The problem at this site is that greasy side chains sit right beside charged ones, on a surface made of helix, strand and loop. A binder has to cover the hydrocarbon without stranding a charge or a backbone amide away from water. The target was a CheY-like receiver domain from Thermoflavifilum, and the binder was a nanobody. Every structure and binding effect here was computed, not measured.

Target: MNAIAKYHLIMIVDDNYIDRYVAESCLKKLQVCEQVVSVESGQEALQYLQSHESSPESVPDIILLDIRMPGMDGFEFLDAFSKLSASIREHCEIVMLSSTIDPYDLDRIKQHEIVKRFLSKPFSKDAALSL

Starting nanobody: QVQLVESGGGLVQAGGSLRLSCAASGSLSGVLSMGWYRQAPGKQRELVAAIDSDGKIYYADSVKGRFTISRDNAKNTVYLQMNSLKPGDTAVYYCNLDDLEGVLLTFYWGQGTQVTVSS

Computed backbone of the complex, before any changes:
């Protein structure tokens, strides 16, 4: 009998190949979710969400969102996310990822009340199990 | 489950004082920070004051010298003494607590208490 994963779909938004690989590997190995979608930028994440607005099964339960990315960074993504449809905004939980716990970043994150949780990188077994 | 219970808001004339309090209860692992944010209509939520686990205190420039944050660690309670209040201090004030459990930092928020400063 197969174990039932806690989440259906987790999205990883991070421009760093190694960080994406580590996070995806941890989530799959520990069977935290049934599917993982990883993208390299905030813009790609936004495009994914917009193209799947009518497909509830393709809307992530959790978005692991890196703060520092070229182009659309994590904060710019949060601003754009707030303008998406209610079905996406109310379904997705955004969890921020950062290499450092910087008080100025934390303050800026907390200005976005949709973000309830934060994890430090590198993504680990403990991080995966805490979800 | 963590709950934050706020009290002490209200209506006050400019130049007056109010004291906010917020008590945290529930399953706390490692409180890194407690503090207060505020949000005026149409504006983004902003930091007012915070006190971290080492006792270091942070104030917004707009409230320095007028507001004092303090904490009772035994009761997981934070207080904000607000003196020399100005109409620009009018906002909903939210208690905030950052709790660290292992690698996971969770941001907890109260439901908010209204502070209205009349001119």
């Amino acid at each position: 009998m197969n174990a039932i994963a806690k989440y259906h779909l987790i999205m990883i938004v991070d421009d760093n190949y190694i960080d994406r690989y580590v996070a995806e590997s941890c989530l799959k190995k520990l069977q935290v979710c049934e599917q993982v979608v990883s993208v390299e930028s905030g813009q790609e994440a936004l495009q994914y969400l917009q193209s799947h607005e009518s497909s509830p099964e393709s809307v992530p339960d959790i978005i692991l969102l890196d703060i520092r990315m070229p182009g659309m960074d994590g904060f710019e993504f949060l601003d754009a996310f707030s303008k998406l449809s209610a079905s996406i905004r109310e379904h997705c939980e955004i969890v921020m990822l950062s290499s450092t716990i910087d008080p100025y970043d934390l303050d800026r994150i907390k200005q976005h009340e949709i973000v309830k949780r934060f994890l430090s990188k590198p993504f680990s077994k403990d991080a995966a199990l805490s979800l | 489950q963590v709950q934050l219970v706020e009290s002490g808001g209200g209506l006050v004339q400019a130049g007056g004082s109010l004291r906010l309090s917020c008590a945290a209860s529930g399953s706390l692992s490692g409180v890194l920070s407690m503090g207060w944010y505020r949000q005026a209509p149409g504006k983004q939520r902003e930091l007012v004051a915070a006190i971290d686990s080492d006792g270091k205190i942070y104030y917004a420039d707009s409230v320095k010298g007028r507001f004092t944050i303090s904490r009772d660690n035994a009761k997981n309670t934070v207080y904000l003494q607000m003196n020399s209040l100005k109409p620009g201090d009018t906002a909903v004030y939210y208690c905030n607590l950052d709790d660290l459990e292992g690698v996971l930092l969770t941001f907890y928020w109260g439901q908010g208490t209204q502070v209205t400063v009349s001119s």

Numbering is sequential along each chain, with no antibody scheme. Each step edited the template, meaning the best nanobody so far.

The first step was V103T+L104M, in CDR3. V103 had rested against target D126 and A127, and L104 against target R117, L119 and S130. Introducing the pair increased predicted affinity, and it became the template. M104 kept the leucine's partners, T103 made a backbone hydrogen bond with target S120, and binder F107 picked up target R117. The loop may have settled closer to the target strand, though neither edit can take sole credit.

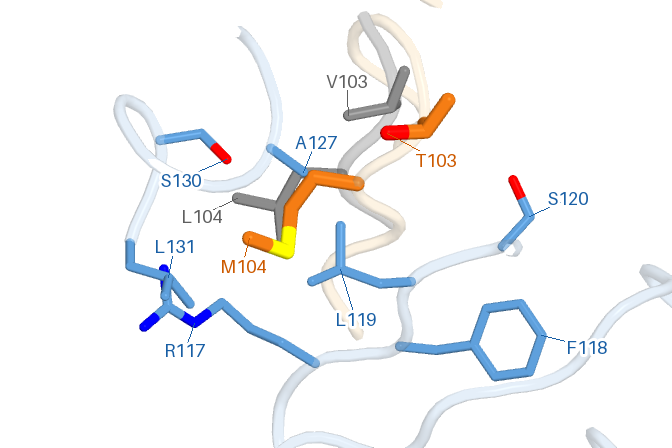
V103T+L104M near target R117, L119, S120 and S130, with old side chains gray, new ones orange and target residues blue. In every panel, a dashed line is a polar contact in that particular model; the text counts only contacts that most of the models share.

Next came N96K, replacing a CDR3 asparagine that hydrogen bonded to target K110. Relative to the template, this made a poorer predicted binder. K96 formed a salt bridge with target D107, but in a different pose. Putting a positive charge beside the target's lysine probably disfavored the original arrangement.

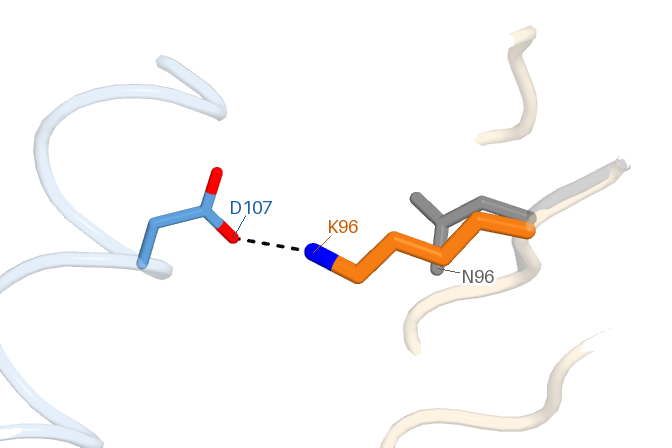
N96K and target D107, with the old binder laid onto the new pose.

F107N changed a CDR3 ring that lay among target L106, I109, K110 and V115 through F118, while its backbone hydrogen bonded to target K116. Predicted binding suffered badly. No reliable pose emerged, presumably because a small polar amide could not fill that largely hydrocarbon space between helix and strand.

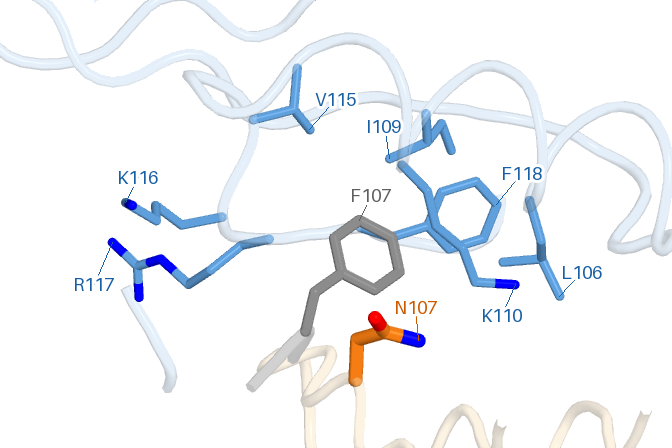
F107N among target L106, I109, K110 and V115 through F118.

In T103I+L105F, the threonine had bonded to target S120, while CDR3's L105 had touched target L106 and F118 and shared a backbone hydrogen bond with the latter. With both edits, the target was predicted to be held far more weakly. I103 met target L119, D126 and A127 but lost the S120 bond. F105 kept F118 but lost L106, and binder Q44, L47 and F107 also shed contacts. The added bulk may have unseated the loop.

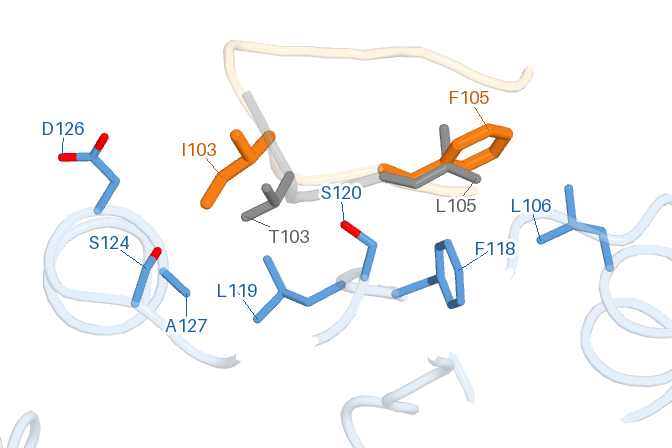
T103I+L105F near target L106, F118, L119, S120 and A127.

L28I+L100I swapped leucines in CDR1 and CDR3, neither of which had steadily touched the target. The pair raised predicted affinity and was carried forward. I28 still made no lasting contact, I100 just grazed target I101, and binder L105 now reached that residue too. A subtle change in loop shape is possible, but these contacts explain little.

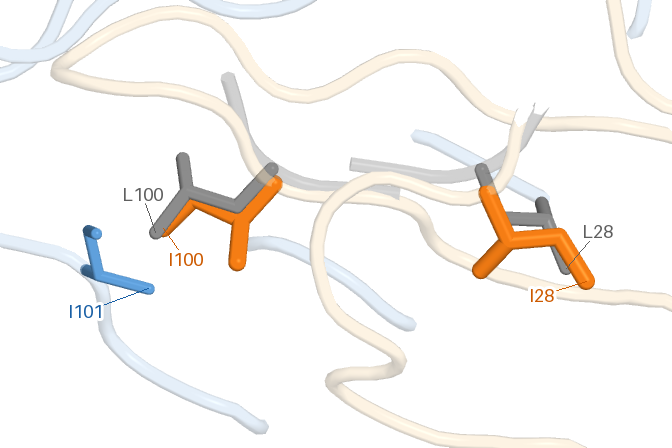
L28I+L100I, with target I101.

L105A+F107Y altered both the leucine against target I101, L106 and F118 and the phenylalanine between helix and strand. The result was a far poorer predicted binder, with no trustworthy pose. Alanine's lost bulk, tyrosine's added hydroxyl, or both could have been responsible.

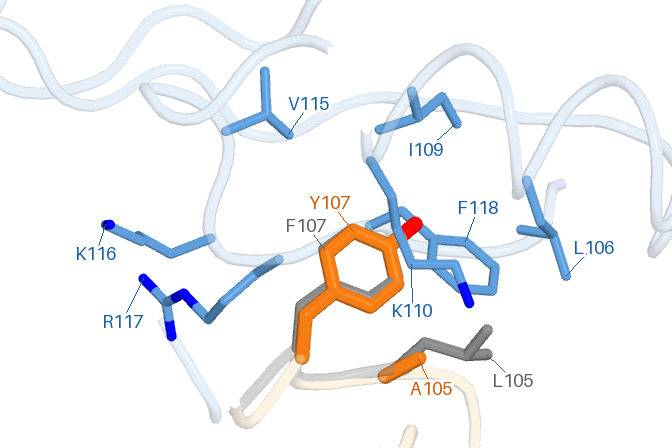
L105A+F107Y near target L106, I109, K110 and F118.

L105I then changed only that leucine, which lay against target I101, L106 and F118. Predicted binding improved, and this became the template. Isoleucine kept the same partners and the backbone bond to F118, so the contacts do not explain the gain. Branching at the beta carbon favors an extended backbone, which may have suited pairing with the target strand.

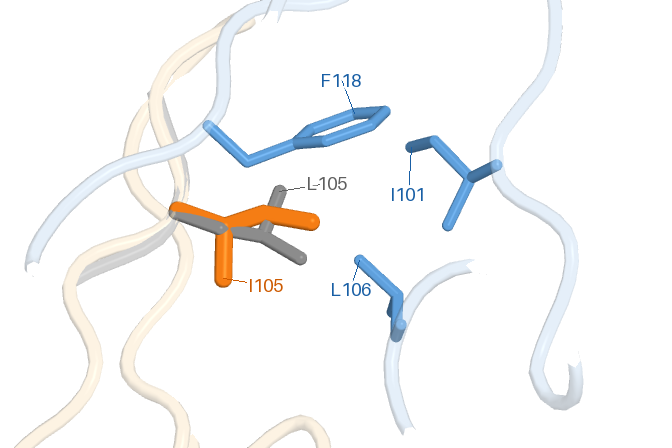
L105I beside target I101, L106 and F118.

F107L returned to the ring spanning the target's helix and strand. With leucine there, the modelled hold on the target was far weaker. L107 kept the backbone bond but touched only target K110 and K116, and binder I105 lost target L106. Hydrophobicity alone was apparently insufficient without the ring's reach and flat shape.

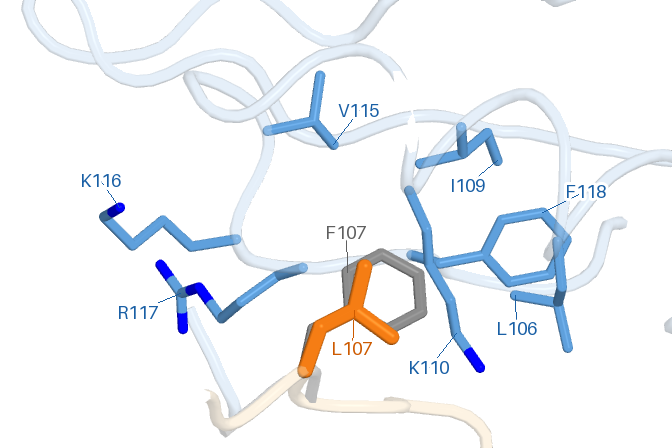
F107L among target L106, I109, K110, K116 and F118.

T106E replaced a CDR3 threonine lying against target R117. It left predicted affinity about unchanged and was not kept. E106 leaned on the same arginine without forming a salt bridge, a reminder that opposite charges need not pair when water can satisfy both.

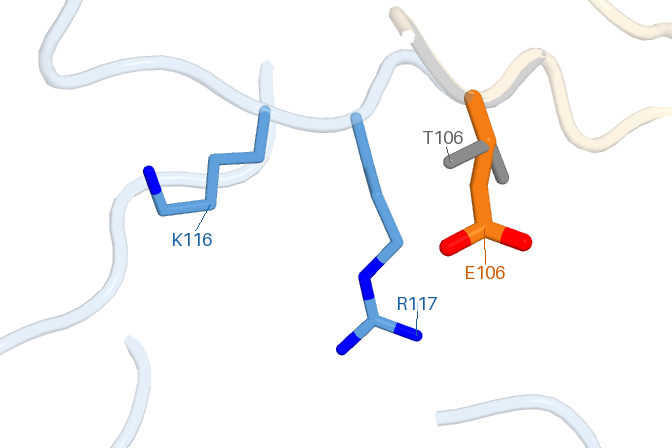
T106E beside target K116 and R117.

T103A trimmed the residue whose backbone bonded to target S120. This made a roughly equivalent predicted binder, and the template kept threonine. A103 retained the bond, although binder Q44 lost its hydrogen bond to target Q111. The threonine side chain therefore seemed dispensable.

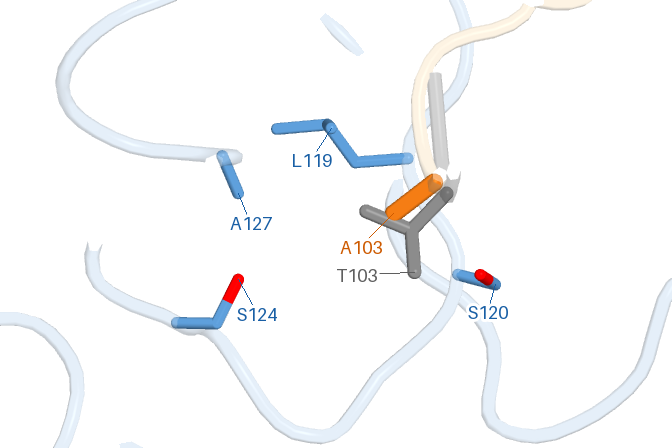
T103A near target L119, S120, S124 and A127.

T103Y+F107Y put tyrosines at both that S120 contact and the phenylalanine site beside target I109 and V115. Predicted binding suffered severely, and no dependable pose was found. Both variants containing Y107 had now fared this way, suggesting an unwelcome hydroxyl, but each carried a second edit.

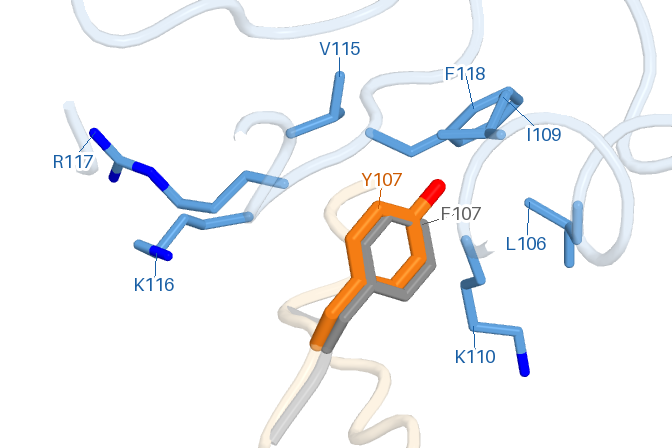
F107Y among target I109, K110, V115 and F118, with the variant laid onto the earlier design's pose.

N96Y+D98Y replaced two CDR3 partners of target K110, the hydrogen-bonding asparagine and a salt-bridging aspartate. The target was predicted to be held far more weakly. The complex had no convincing pose, plausibly because two bulky rings crowded the lysine while removing its countercharge.

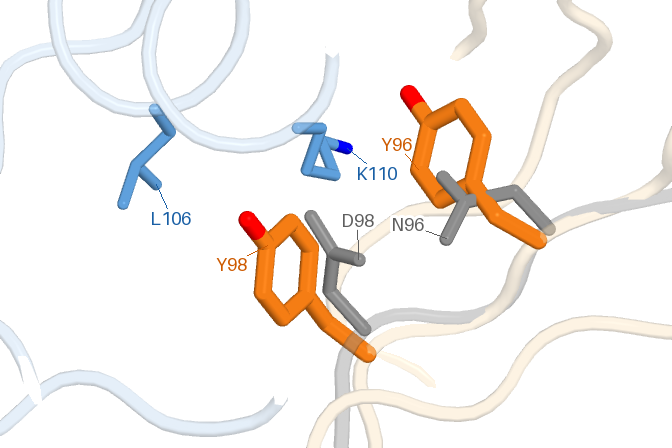
N96Y+D98Y near target L106 and K110, with the variant laid onto the earlier design's pose.

D98L changed just the aspartate paired with target K110. Introducing it sharply decreased predicted affinity. L98 touched target L106 and K110, and binder Y37 gained a hydrogen bond to the lysine, but the salt bridge was gone, as was binder Q44's hold on target Q111. Extra hydrophobic contact apparently could not pay for covering a charge without its partner.

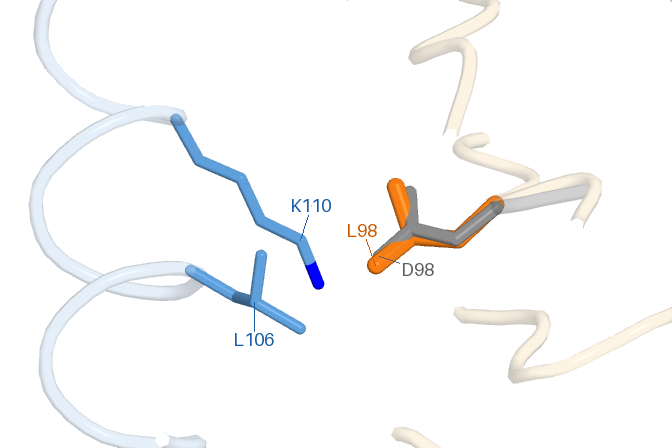
D98L beside target L106 and K110.

T106Y+F107W enlarged both the threonine on target R117 and the phenylalanine bonded to target K116. This made a much poorer predicted binder. Both new rings kept their predecessors' packing partners, but the backbone bond to K116 vanished and binder Q44 left target Q111. The larger indole may have pushed the backbones apart, though tyrosine's share is unknown.

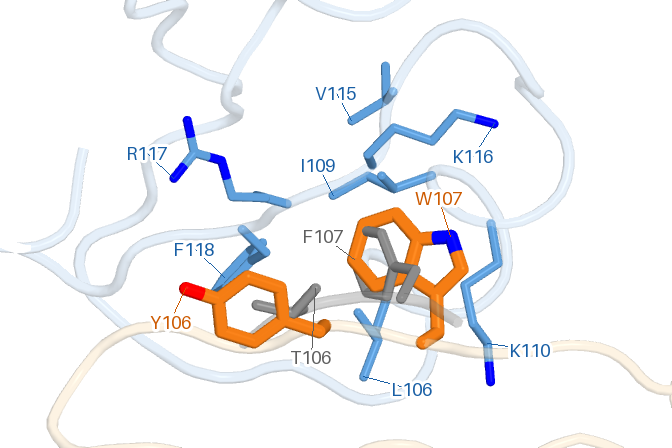
T106Y+F107W near target I109, K110, K116, R117 and F118.

N96D+F107E put acids in place of the asparagine bonded to target K110 and the ring packed beside it. Predicted binding fell steeply, leaving no credible pose. Burying a carboxylate at 107 was the likelier problem, given the earlier single edits there, so D96 cannot be judged separately.

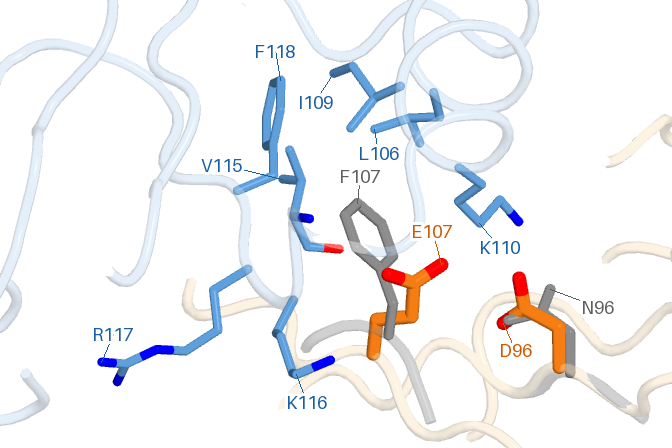
N96D+F107E near target L106, I109, K110 and F118, with the variant laid onto the earlier design's pose.

T103V+I105W changed the residue bonded to target S120 and the isoleucine against target I101, L106 and F118. The modelled grip became far weaker. W105 kept those partners, while V103 touched target L119 and A127 but lacked the S120 bond. Binder Q44 lost target Q111 and binder F107 lost target R117, echoing T103I+L105F and suggesting that a ring at 105 shifted the fit.

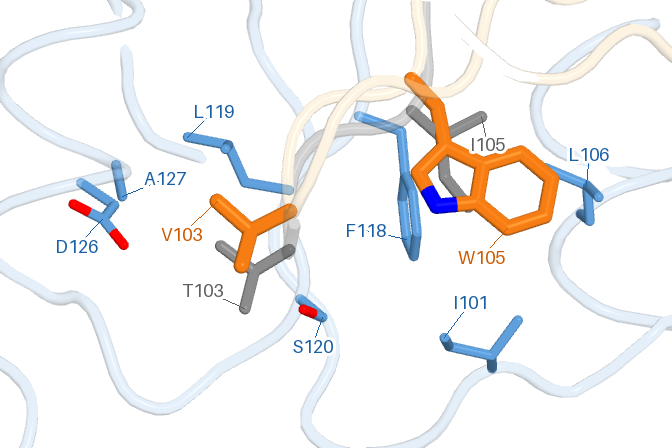
T103V+I105W near target I101, L106, F118, L119 and S120.

Y58F+T103I combined a change in CDR2, where the tyrosine had only brushed target P103, with another at the S120 contact. The pair decreased predicted affinity. F58 made no stable contact, while I103 kept the backbone bond and added target L119 and A127. Binder Q44 lost its bond to target Q111, but that had also happened with the neutral T103A, so the cause was unclear.

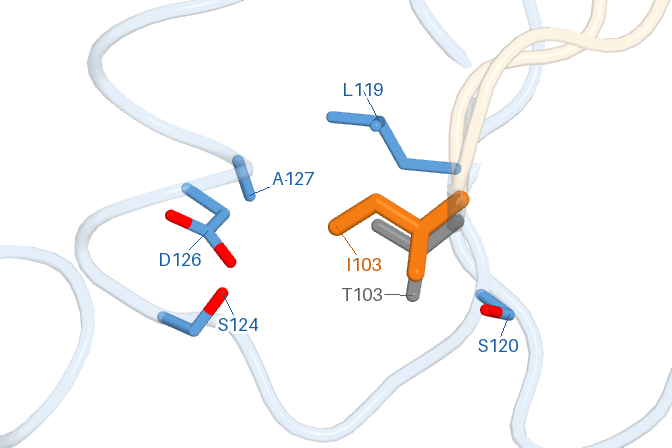
T103I near target L119, S120 and A127.

M104F+T106S replaced the methionine on target R117, L119 and S130 and the threonine on target R117. This made a poorer predicted binder. F104 additionally reached target A127 and L131, whereas S106 only skimmed target K116 and R117. The rigid ring may have fitted less comfortably, or serine may have supported the extended loop less well.

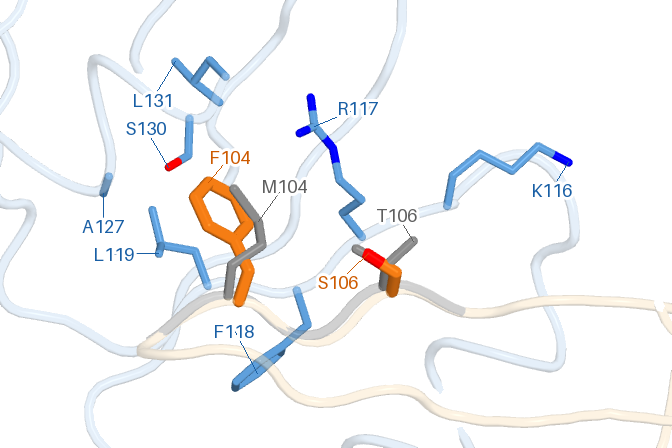
M104F+T106S near target K116, R117, L119, S130 and L131.

The best design overall was the template carrying L28I+L100I+V103T+L104M+L105I. It was predicted to bind far better than the start, with a confidently modelled interface.

Final nanobody: QVQLVESGGGLVQAGGSLRLSCAASGSISGVLSMGWYRQAPGKQRELVAAIDSDGKIYYADSVKGRFTISRDNAKNTVYLQMNSLKPGDTAVYYCNLDDIEGTMITFYWGQGTQVTVSS

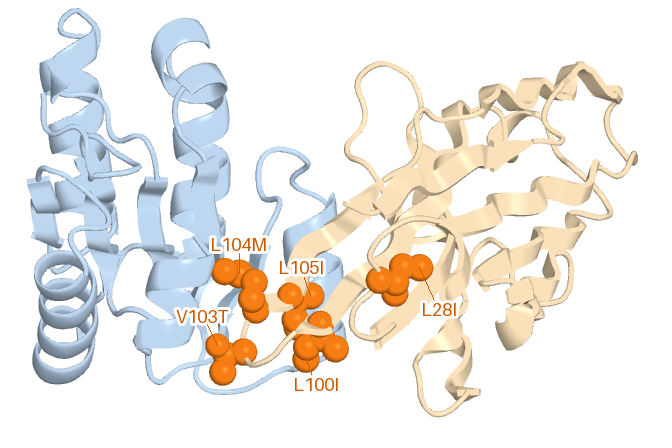
The final complex, with the target pale blue, the binder pale orange and side chains that differ from the start as orange spheres.

The predictions favored a CDR3 lying along the target strand, with backbone hydrogen bonds from binder 103, 105 and 107 to target S120, F118 and K116. Position 107 wanted phenylalanine, and every variant replacing it scored far worse. Position 105 did best with isoleucine, and methionine served well at 104. Threonine or alanine sufficed at 103, as did threonine or glutamate at 106.

Around target K110, the models favored an acid at binder 98 and a neutral hydrogen-bonding partner at 96. The framework completed the interface, with binder Y37 and L47 on target D107, Q44 on target Q111, R45 paired with target E113, and W109 against target K110. On this evidence, avoid lysine at 96, trading the salt bridge at 98 for hydrocarbon, or replacing F107, and be wary of large rings at 104 and 105, although those were tried only alongside other edits.